A helical protein surface poses a mixed chemical problem. Its exposed hydrocarbon groups can be covered at little cost, but its carboxylates and amides give up water when buried and need new partners in return. Both kinds of group lie side by side on our target, an RBD-like domain-containing protein from Actinomycetes. The binder is a nanobody of 124 residues, which meets the target through three loops, CDR1, CDR2 and CDR3. All the structures and binding outcomes here come from computational prediction, and none has been measured.

The target sequence: MDNVNEHAGEESTSLAATVEQIRKANYPDLDQTLVAQILEIQRRFSEDRAEARKRTEQLINQWVAADMKDRG

The starting nanobody: AVQLQASGGGFVQPGGSLRLSCAASGFTNIKKVMGWFRQAPGKEREFVSYIALLSGITYYADSVKGRFTISRDNSKNTVYLQMNSLRAEDTATYYCAKIKYIWLGGAEVEVDYWGQGTQVTVSS

This is the structural model for those sequences.
């Protein structure tokens, strides 16, 4: 049993936990790793909202395309 | 069944380089996240790096940041770990893994499948 106690900033960790709680409760079909990647983009580009939006849109578009192939 | 085969380990002097490969079979979904972990004798297995196959988003443990580079070639179902500026403390068995959960801003992850390990020995 691994016990990893590495933490990002406490505020970022709290937001991530809250978002995951909402996802589990209200949007269980929304993939956790997709949500995690979106939040990571927002965190990394928090000082550049245009870039954060651009990268988030690109990720979602790539995901939808890949998801359609998986359903095929 | 998913199978992960890590390779590319060996013996190297401090300051040297190695490139590890992790070939996946039975696994075609590029929406997945893949990673590398390592375990030194007498220690817990520890996170090294991950890459989200679709987006290319990467993350590194602080101990390897700037020295190791994770990458992927989705056409070959393969993930790579380029290890530069190797040190004695990098000596370990390296495992690739398919990751189930990513906790943001950190190395905390949950692994779905483990591959076979490959030994990296950095002699001092």
């Amino acid at each position: 049993m691994d016990n990893v106690n590495e933490h990002a900033g406490e505020e970022s960790t709290s937001l991530a936990a809250t978002v995951e709680q909402i996802r589990k409760a209200n949007y269980p079909d929304l993939d956790q790793t997709l949500v995690a990647q979106i939040l990571e983009i927002q965190r990394r580009f928090s000082e550049d909202r245009a870039e954060a939006r651009k990268r988030t849109e690109q990720l979602i578009n790539q995901w939808v395309a890949a998801d359609m192939k998986d359903r095929g | 069944a998913v199978q992960l085969q890590a390779s590319g380990g060996g013996f190297v002097q401090p300051g040297g380089s190695l490139r590890l490969s992790c070939a996946a079979s039975g696994f075609t979904n590029i929406k997945k996240v893949m990673g590398w972990f390592r375990q030194a004798p007498g220690k817990e297995r520890e996170f090294v790096s991950y890459i989200a196959l679709l987006s290319g988003i990467t993350y590194y443990a602080d101990s390897v940041k700037g020295r190791f580079t994770i990458s992927r070639d989705n056409s070959k179902n393969t993930v790579y770990l380029q290890m530069n500026s190797l040190r004695a403390e990098d000596t370990a068995t390296y495992y690739c893994a398919k990751i189930k959960y990513i906790w943001l801003g950190g190395a905390e992850v949950e692994v779905d499948y483990w591959g076979q390990g490959t030994q990296v020995t950095v002699s001092s």

Residues are numbered sequentially along each chain, without an antibody numbering scheme. Each design is made from the best one so far, called the template, and is compared with it.

We begin in CDR1. Under the mutation of Asn29 to Ser, the interface with the target is predicted to become stronger. The asparagine only grazes target Asp70, whereas the serine forms a hydrogen bond with it, and the nanobody shifts its position. A hydroxyl is a good donor to a carboxylate, and the shorter side chain may fit the available distance better. Ser29 becomes part of the template.

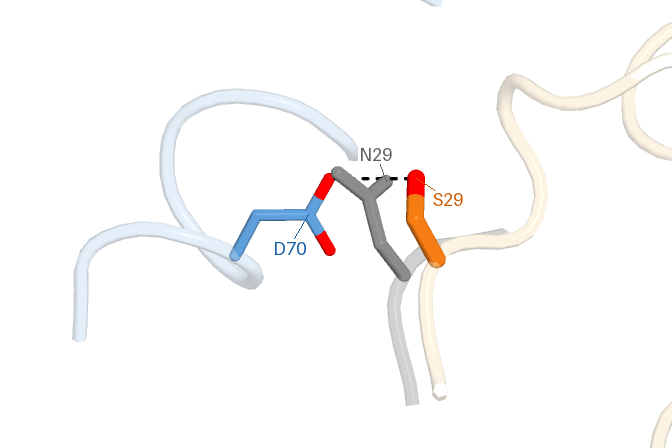
Binder Asn29 to Ser beside target Asp70, with the old side chain in gray, the new one in orange and the target in blue. In every panel, a dashed line is a polar contact in that particular model; the description keeps to bonds found in a majority of the models.

Basically, changing Ile57 to Leu in CDR2 and Gly106 to Glu in CDR3 pushes predicted binding neither up nor down. Ile57 rests against target Gln37 and Ile41; leucine keeps Gln37 but trades Ile41 for Glu40 and Arg44. Glu106 brushes target His7, where glycine has no lasting partner, and in the adjusted pose binder Ile102 picks up target Thr33. The contacts are rearranged with no evident profit, so the template stays.

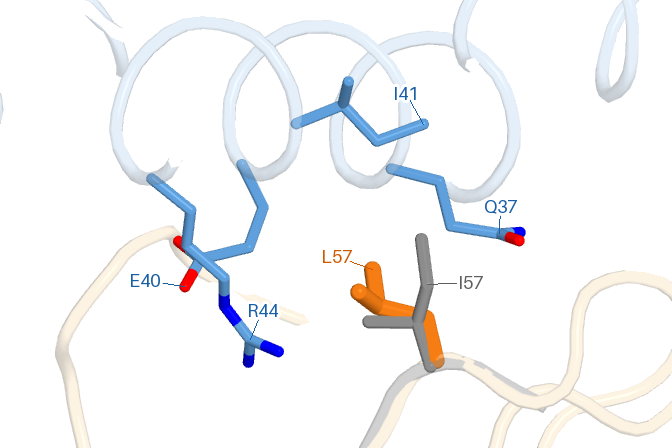
Binder Ile57 to Leu, with target Gln37, Glu40, Ile41 and Arg44.

After Leu54 to Tyr in CDR2 and Glu110 to Gln in CDR3, the modelled interface is plausibly far less stable. In the template, Leu54 lies against target Gln62 and Trp63, while Glu110 makes no consistent contact. The variant cannot be placed reliably on the target, so we have no new contacts to read. A large aromatic ring may crowd the space that leucine fills, although the two mutations are not tested separately. Neither is kept.

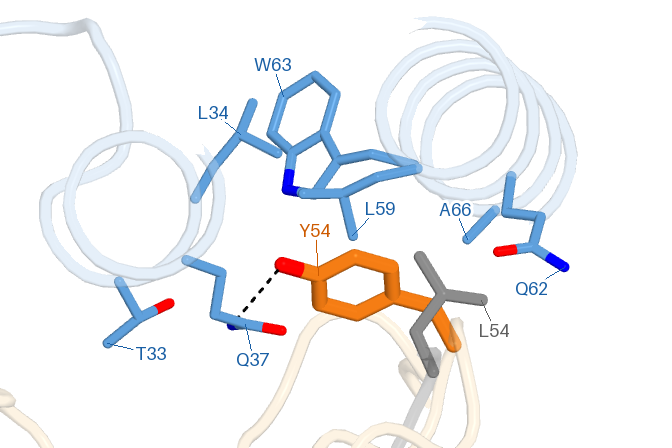
Binder Leu54 to Tyr, with surrounding target residues including Gln37, Leu59, Gln62 and Trp63.

With Lys31 to Asn in CDR1 and Leu54 to Ser, predicted binding weakens sharply. Lys31 does two jobs in the template: its long chain lies against target Trp63, Ala66 and Asp67, and its positive tip forms salt bridges with Asp67 and Asp70. Asparagine is shorter and neutral, and serine offers little of the hydrocarbon that Leu54 sets against target Trp63. No dependable pose emerges, and either loss could be responsible. The template is unchanged.

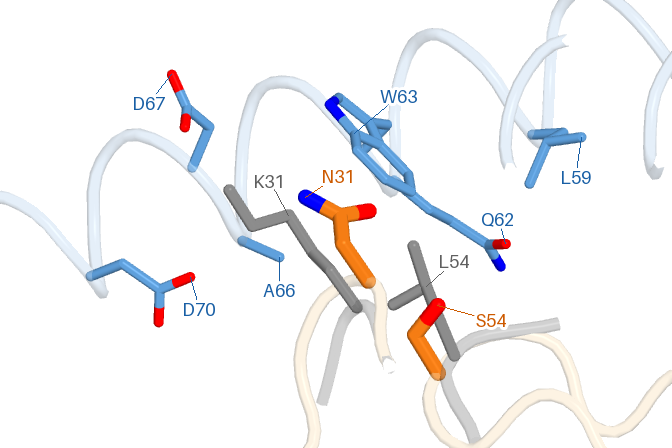
Binder Lys31 to Asn and Leu54 to Ser, laid onto the template's pose, with target Leu59, Gln62, Trp63, Ala66, Asp67 and Asp70.

Note next that the Ile57 to His variant is predicted to bind the target far less tightly than the template. This single mutation replaces the aliphatic group touching target Gln37 and Ile41 with a flat, polar ring, and the binding geometry becomes uncertain. Since leucine is tolerated here, a reasonable inference is that the patch prefers a branched hydrocarbon. We keep Ile57.

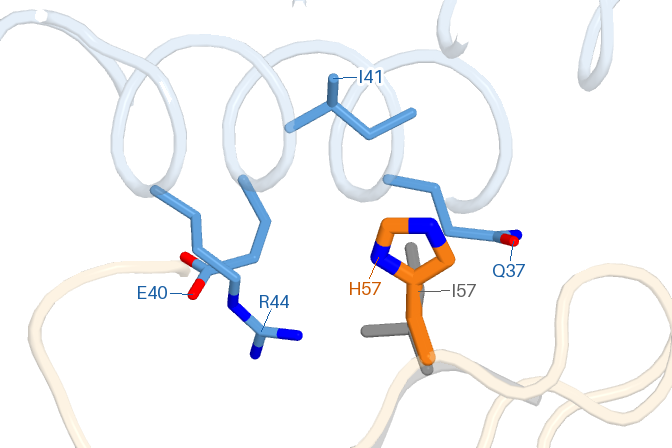
Binder Ile57 to His, with target Gln37, Glu40, Ile41 and Arg44.

If Lys31 to Gly and, in CDR3, Val109 to Ser are introduced, binding is expected to weaken greatly. Glycine has no side chain to cover target Trp63 or to pair with Asp67 and Asp70, and the design finds no convincing placement. Val109 has no regular partner on the target, so suspicion falls on the loss of the lysine, though this pair does not isolate it. Both mutations are dropped.

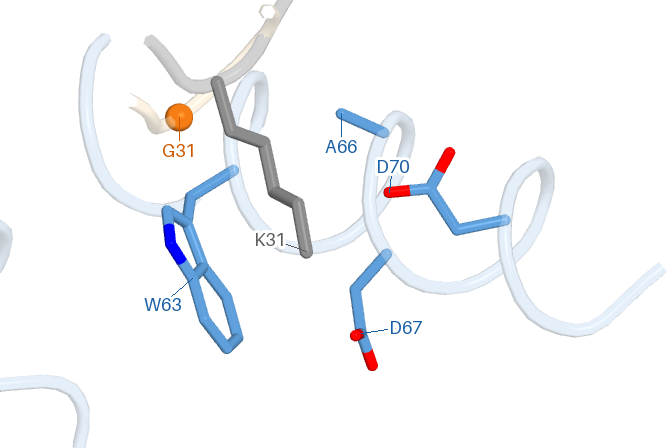
Binder Lys31 to Gly, with target Trp63, Ala66, Asp67 and Asp70.

Basically, Ser55 to Arg in CDR2 together with Lys100 to Asn in CDR3 pushes computed binding steeply downward. In the template, Ser55 hydrogen bonds to target Gln37, and Lys100 only skims target Gln32 and Thr33. Arginine can donate hydrogen bonds too, but it may be much too long for a gap that serine spans. With two mutations and no trustworthy pose, that remains a conjecture. The template stands.

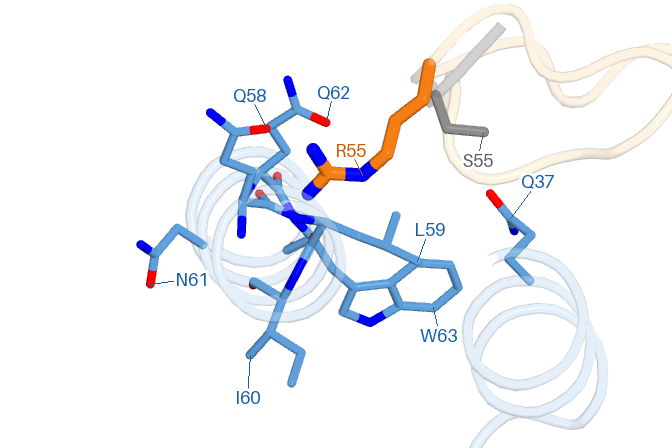
Binder Ser55 to Arg, laid onto the template's pose, with target Gln37 and the stretch from Gln58 to Trp63.

After Gly106 to Leu, the modelled interface is plausibly as stable as before. Leucine makes a glancing contact with target His7, which glycine lacks, but the nanobody moves and its Leu104 loses the contact with target Ala16 that it has in the template. Extra hydrocarbon generally helps only when it is buried against something. This mutation is not carried forward.

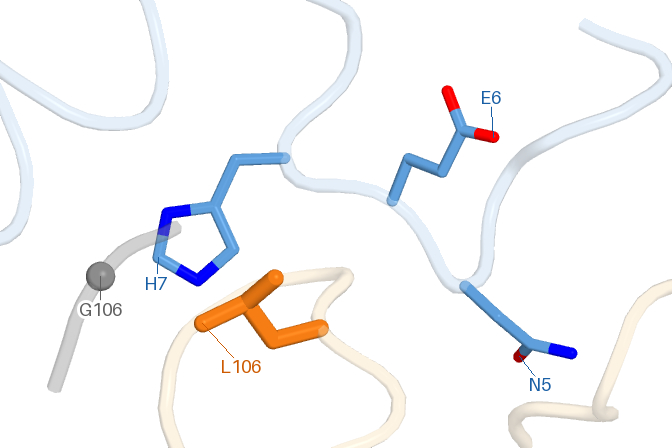
Binder Gly106 to Leu near target Asn5, Glu6 and His7, with the old binder laid onto the new pose.

With Gly106 to Arg, predicted binding holds steady. The pose adjusts, and the long side chain settles against target Thr13. Position 106 has now accepted acidic, hydrophobic and basic residues with little effect, which suggests that it sits on the rim of the interface. The template retains glycine.

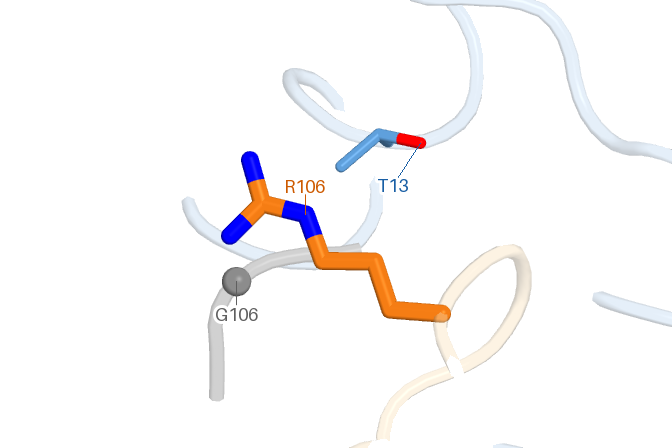
Binder Gly106 to Arg near target Thr13, with the old binder laid onto the new pose.

One position earlier in CDR3, the Gly105 to Asp variant is predicted to bind about as tightly as the template. Glycine has no persistent contact here, and aspartate just reaches target Thr13. As the nanobody resettles, its Leu54 also meets target Leu59, but these additions bring no clear benefit. Gly105 stays.

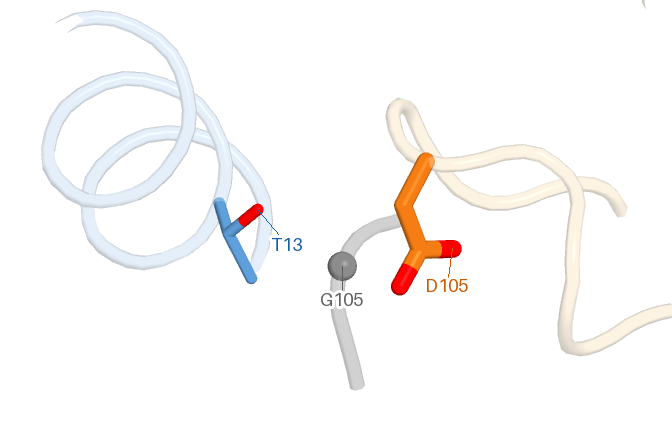
Binder Gly105 to Asp near target Thr13, with the old binder laid onto the new pose.

If Ala52 to Val in CDR2 and Tyr101 to Thr in CDR3 are introduced, binding is expected to weaken. Although the pose changes, binder residue 52 still touches target Gln37 and binder residue 101 still touches target Gln32, so the contacts alone do not explain the loss. Valine may crowd its neighbor, or threonine may cover less surface than the aromatic ring. We keep neither.

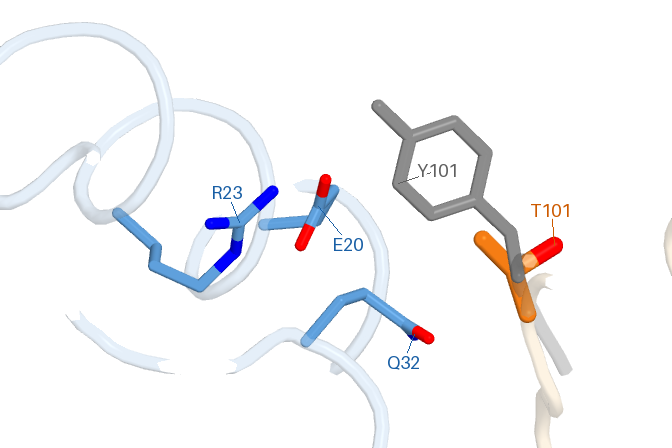
Binder Tyr101 to Thr, with target Glu20, Arg23 and Gln32.

Under Ile57 to Pro, the interface is predicted to become much weaker. The packing on target Gln37 and Ile41 gives way to a complex with no well-defined arrangement. Proline is nonpolar, but its ring folds back onto the backbone, restricting the chain and removing an amide hydrogen. Taken with leucine and histidine, this suggests that the position needs reach and shape as well as hydrophobicity. Ile57 remains.

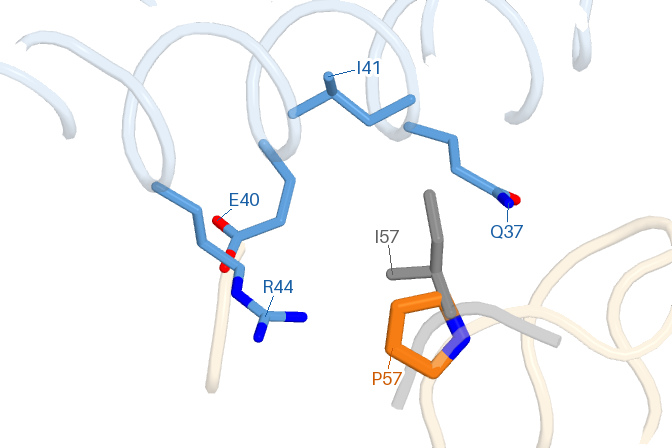
Binder Ile57 to Pro, with target Gln37, Glu40, Ile41 and Arg44.

Basically, Thr58 to Glu in CDR2 leaves computed binding where it is. One might expect a salt bridge with target Arg44, but despite a shift in pose, glutamate makes the same backbone hydrogen bond to that residue as threonine does. A bond made through the main chain can survive a change of side chain, which probably accounts for the tolerance. The template keeps Thr58.

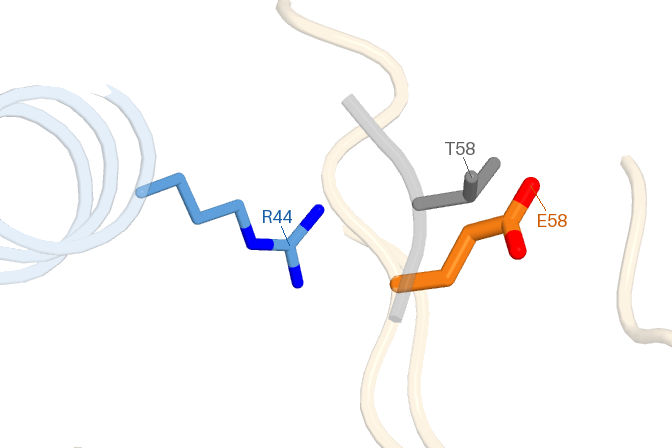
Binder Thr58 to Glu, with target Arg44.

After Ala52 to Ser, the modelled interface is plausibly no more or less stable. Alanine's nonpolar contact with target Gln37 becomes a hydrogen bond, and the repositioned nanobody brings its Ile102 against target Thr33. A hydroxyl must shed water to bond at an interface, and here the exchange may simply break even. Ala52 is retained.

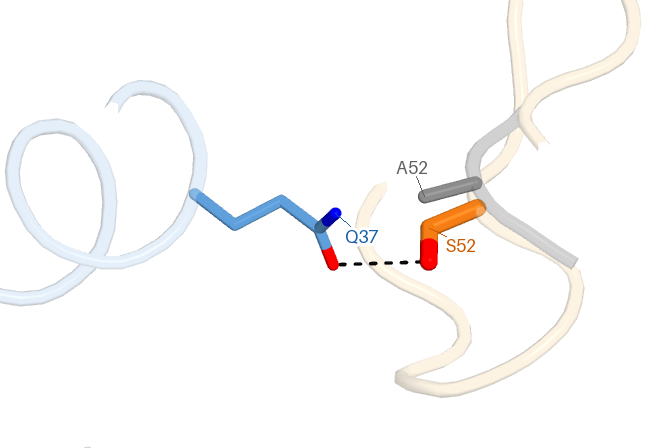
Binder Ala52 to Ser, with target Gln37.

With Leu54 to Ile and, in CDR3, Trp103 to Leu, predicted binding improves. Ile54 keeps leucine's partners, target Gln62 and Trp63. Trp103 touches target Ala17 in the starting design but has no stable contact in the template, whereas Leu103 sits against target Ala16 and Ala17 in a shifted pose. The smaller side chain may fit these methyl groups better, but the altered branching at position 54 could also contribute. Both mutations enter the template.

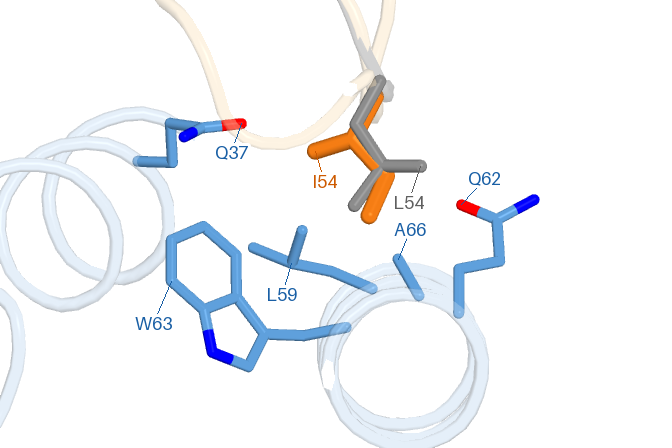
Binder Leu54 to Ile, with target Gln37, Leu59, Gln62, Trp63 and Ala66.

Note that the Leu104 to Ala variant, also in CDR3, is predicted to bind more tightly than this new template. Leucine presses against target Ala16, Leu39 and Glu40, while alanine only lightly meets Thr13 and Ala16. Less contact does not by itself explain a gain. Perhaps the bulkier residue strains the loop or keeps water from the carboxylate of target Glu40. Ala104 is carried forward.

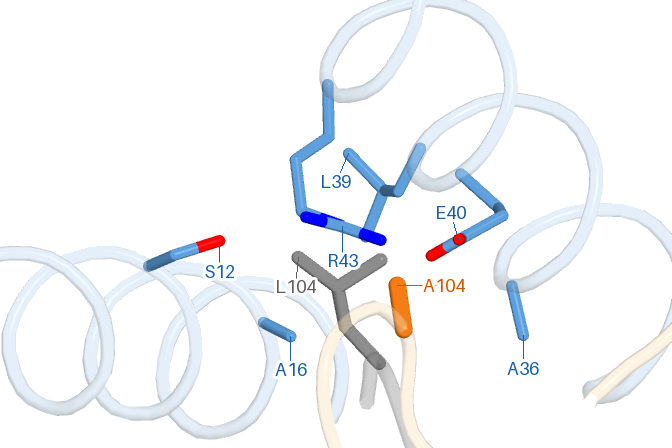
Binder Leu104 to Ala, with target Ser12, Ala16, Ala36, Leu39, Glu40 and Arg43.

The best design overall combines Asn29 to Ser, Leu54 to Ile, Trp103 to Leu and Leu104 to Ala. It is predicted to bind far better than the starting nanobody, and its interface is modelled with confidence.

Its sequence: AVQLQASGGGFVQPGGSLRLSCAASGFTSIKKVMGWFRQAPGKEREFVSYIALISGITYYADSVKGRFTISRDNSKNTVYLQMNSLRAEDTATYYCAKIKYILAGGAEVEVDYWGQGTQVTVSS

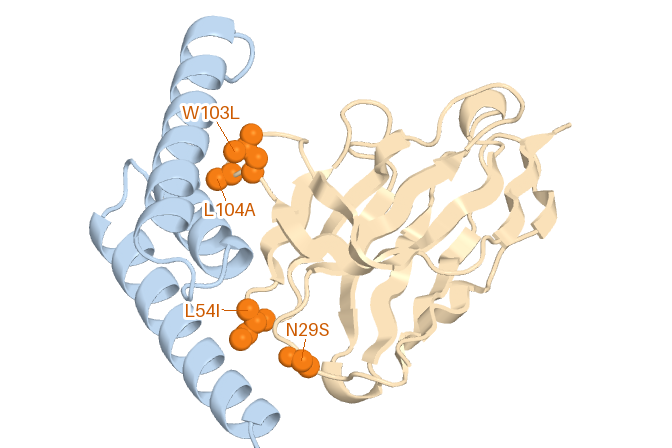
The whole final complex, with the target in pale blue, the binder in pale orange and the side chains that differ from the start as orange spheres.

What, then, does this target want from a binder? In CDR1, the predictions favor a small hydrogen bond donor at position 29 for target Asp70, and a long, positive side chain at 31 to cover target Trp63 and pair with Asp67 and Asp70. In CDR2, they favor branched aliphatic residues at 54, against target Gln62 and Trp63, and at 57, against target Gln37, Glu40 and Ile41. Small residues, alanine or serine at 52 and serine at 55, attend to target Gln37, while position 58 holds target Arg44 through a backbone hydrogen bond.

In CDR3, the favored design sets Tyr101 against target Glu20 and Gln32, and Ile102 against target Ala36 with a backbone hydrogen bond to Gln32. A medium-sized aliphatic residue at 103 covers target Ala16, followed by a small one at 104. The side chains tried at binder positions 105 and 106 offer little. The predictions argue against histidine or proline at 57 and, less directly because the mutations come in pairs, against losing Lys31, placing tyrosine or serine at 54, putting arginine at 55, or combining valine at 52 with threonine at 101.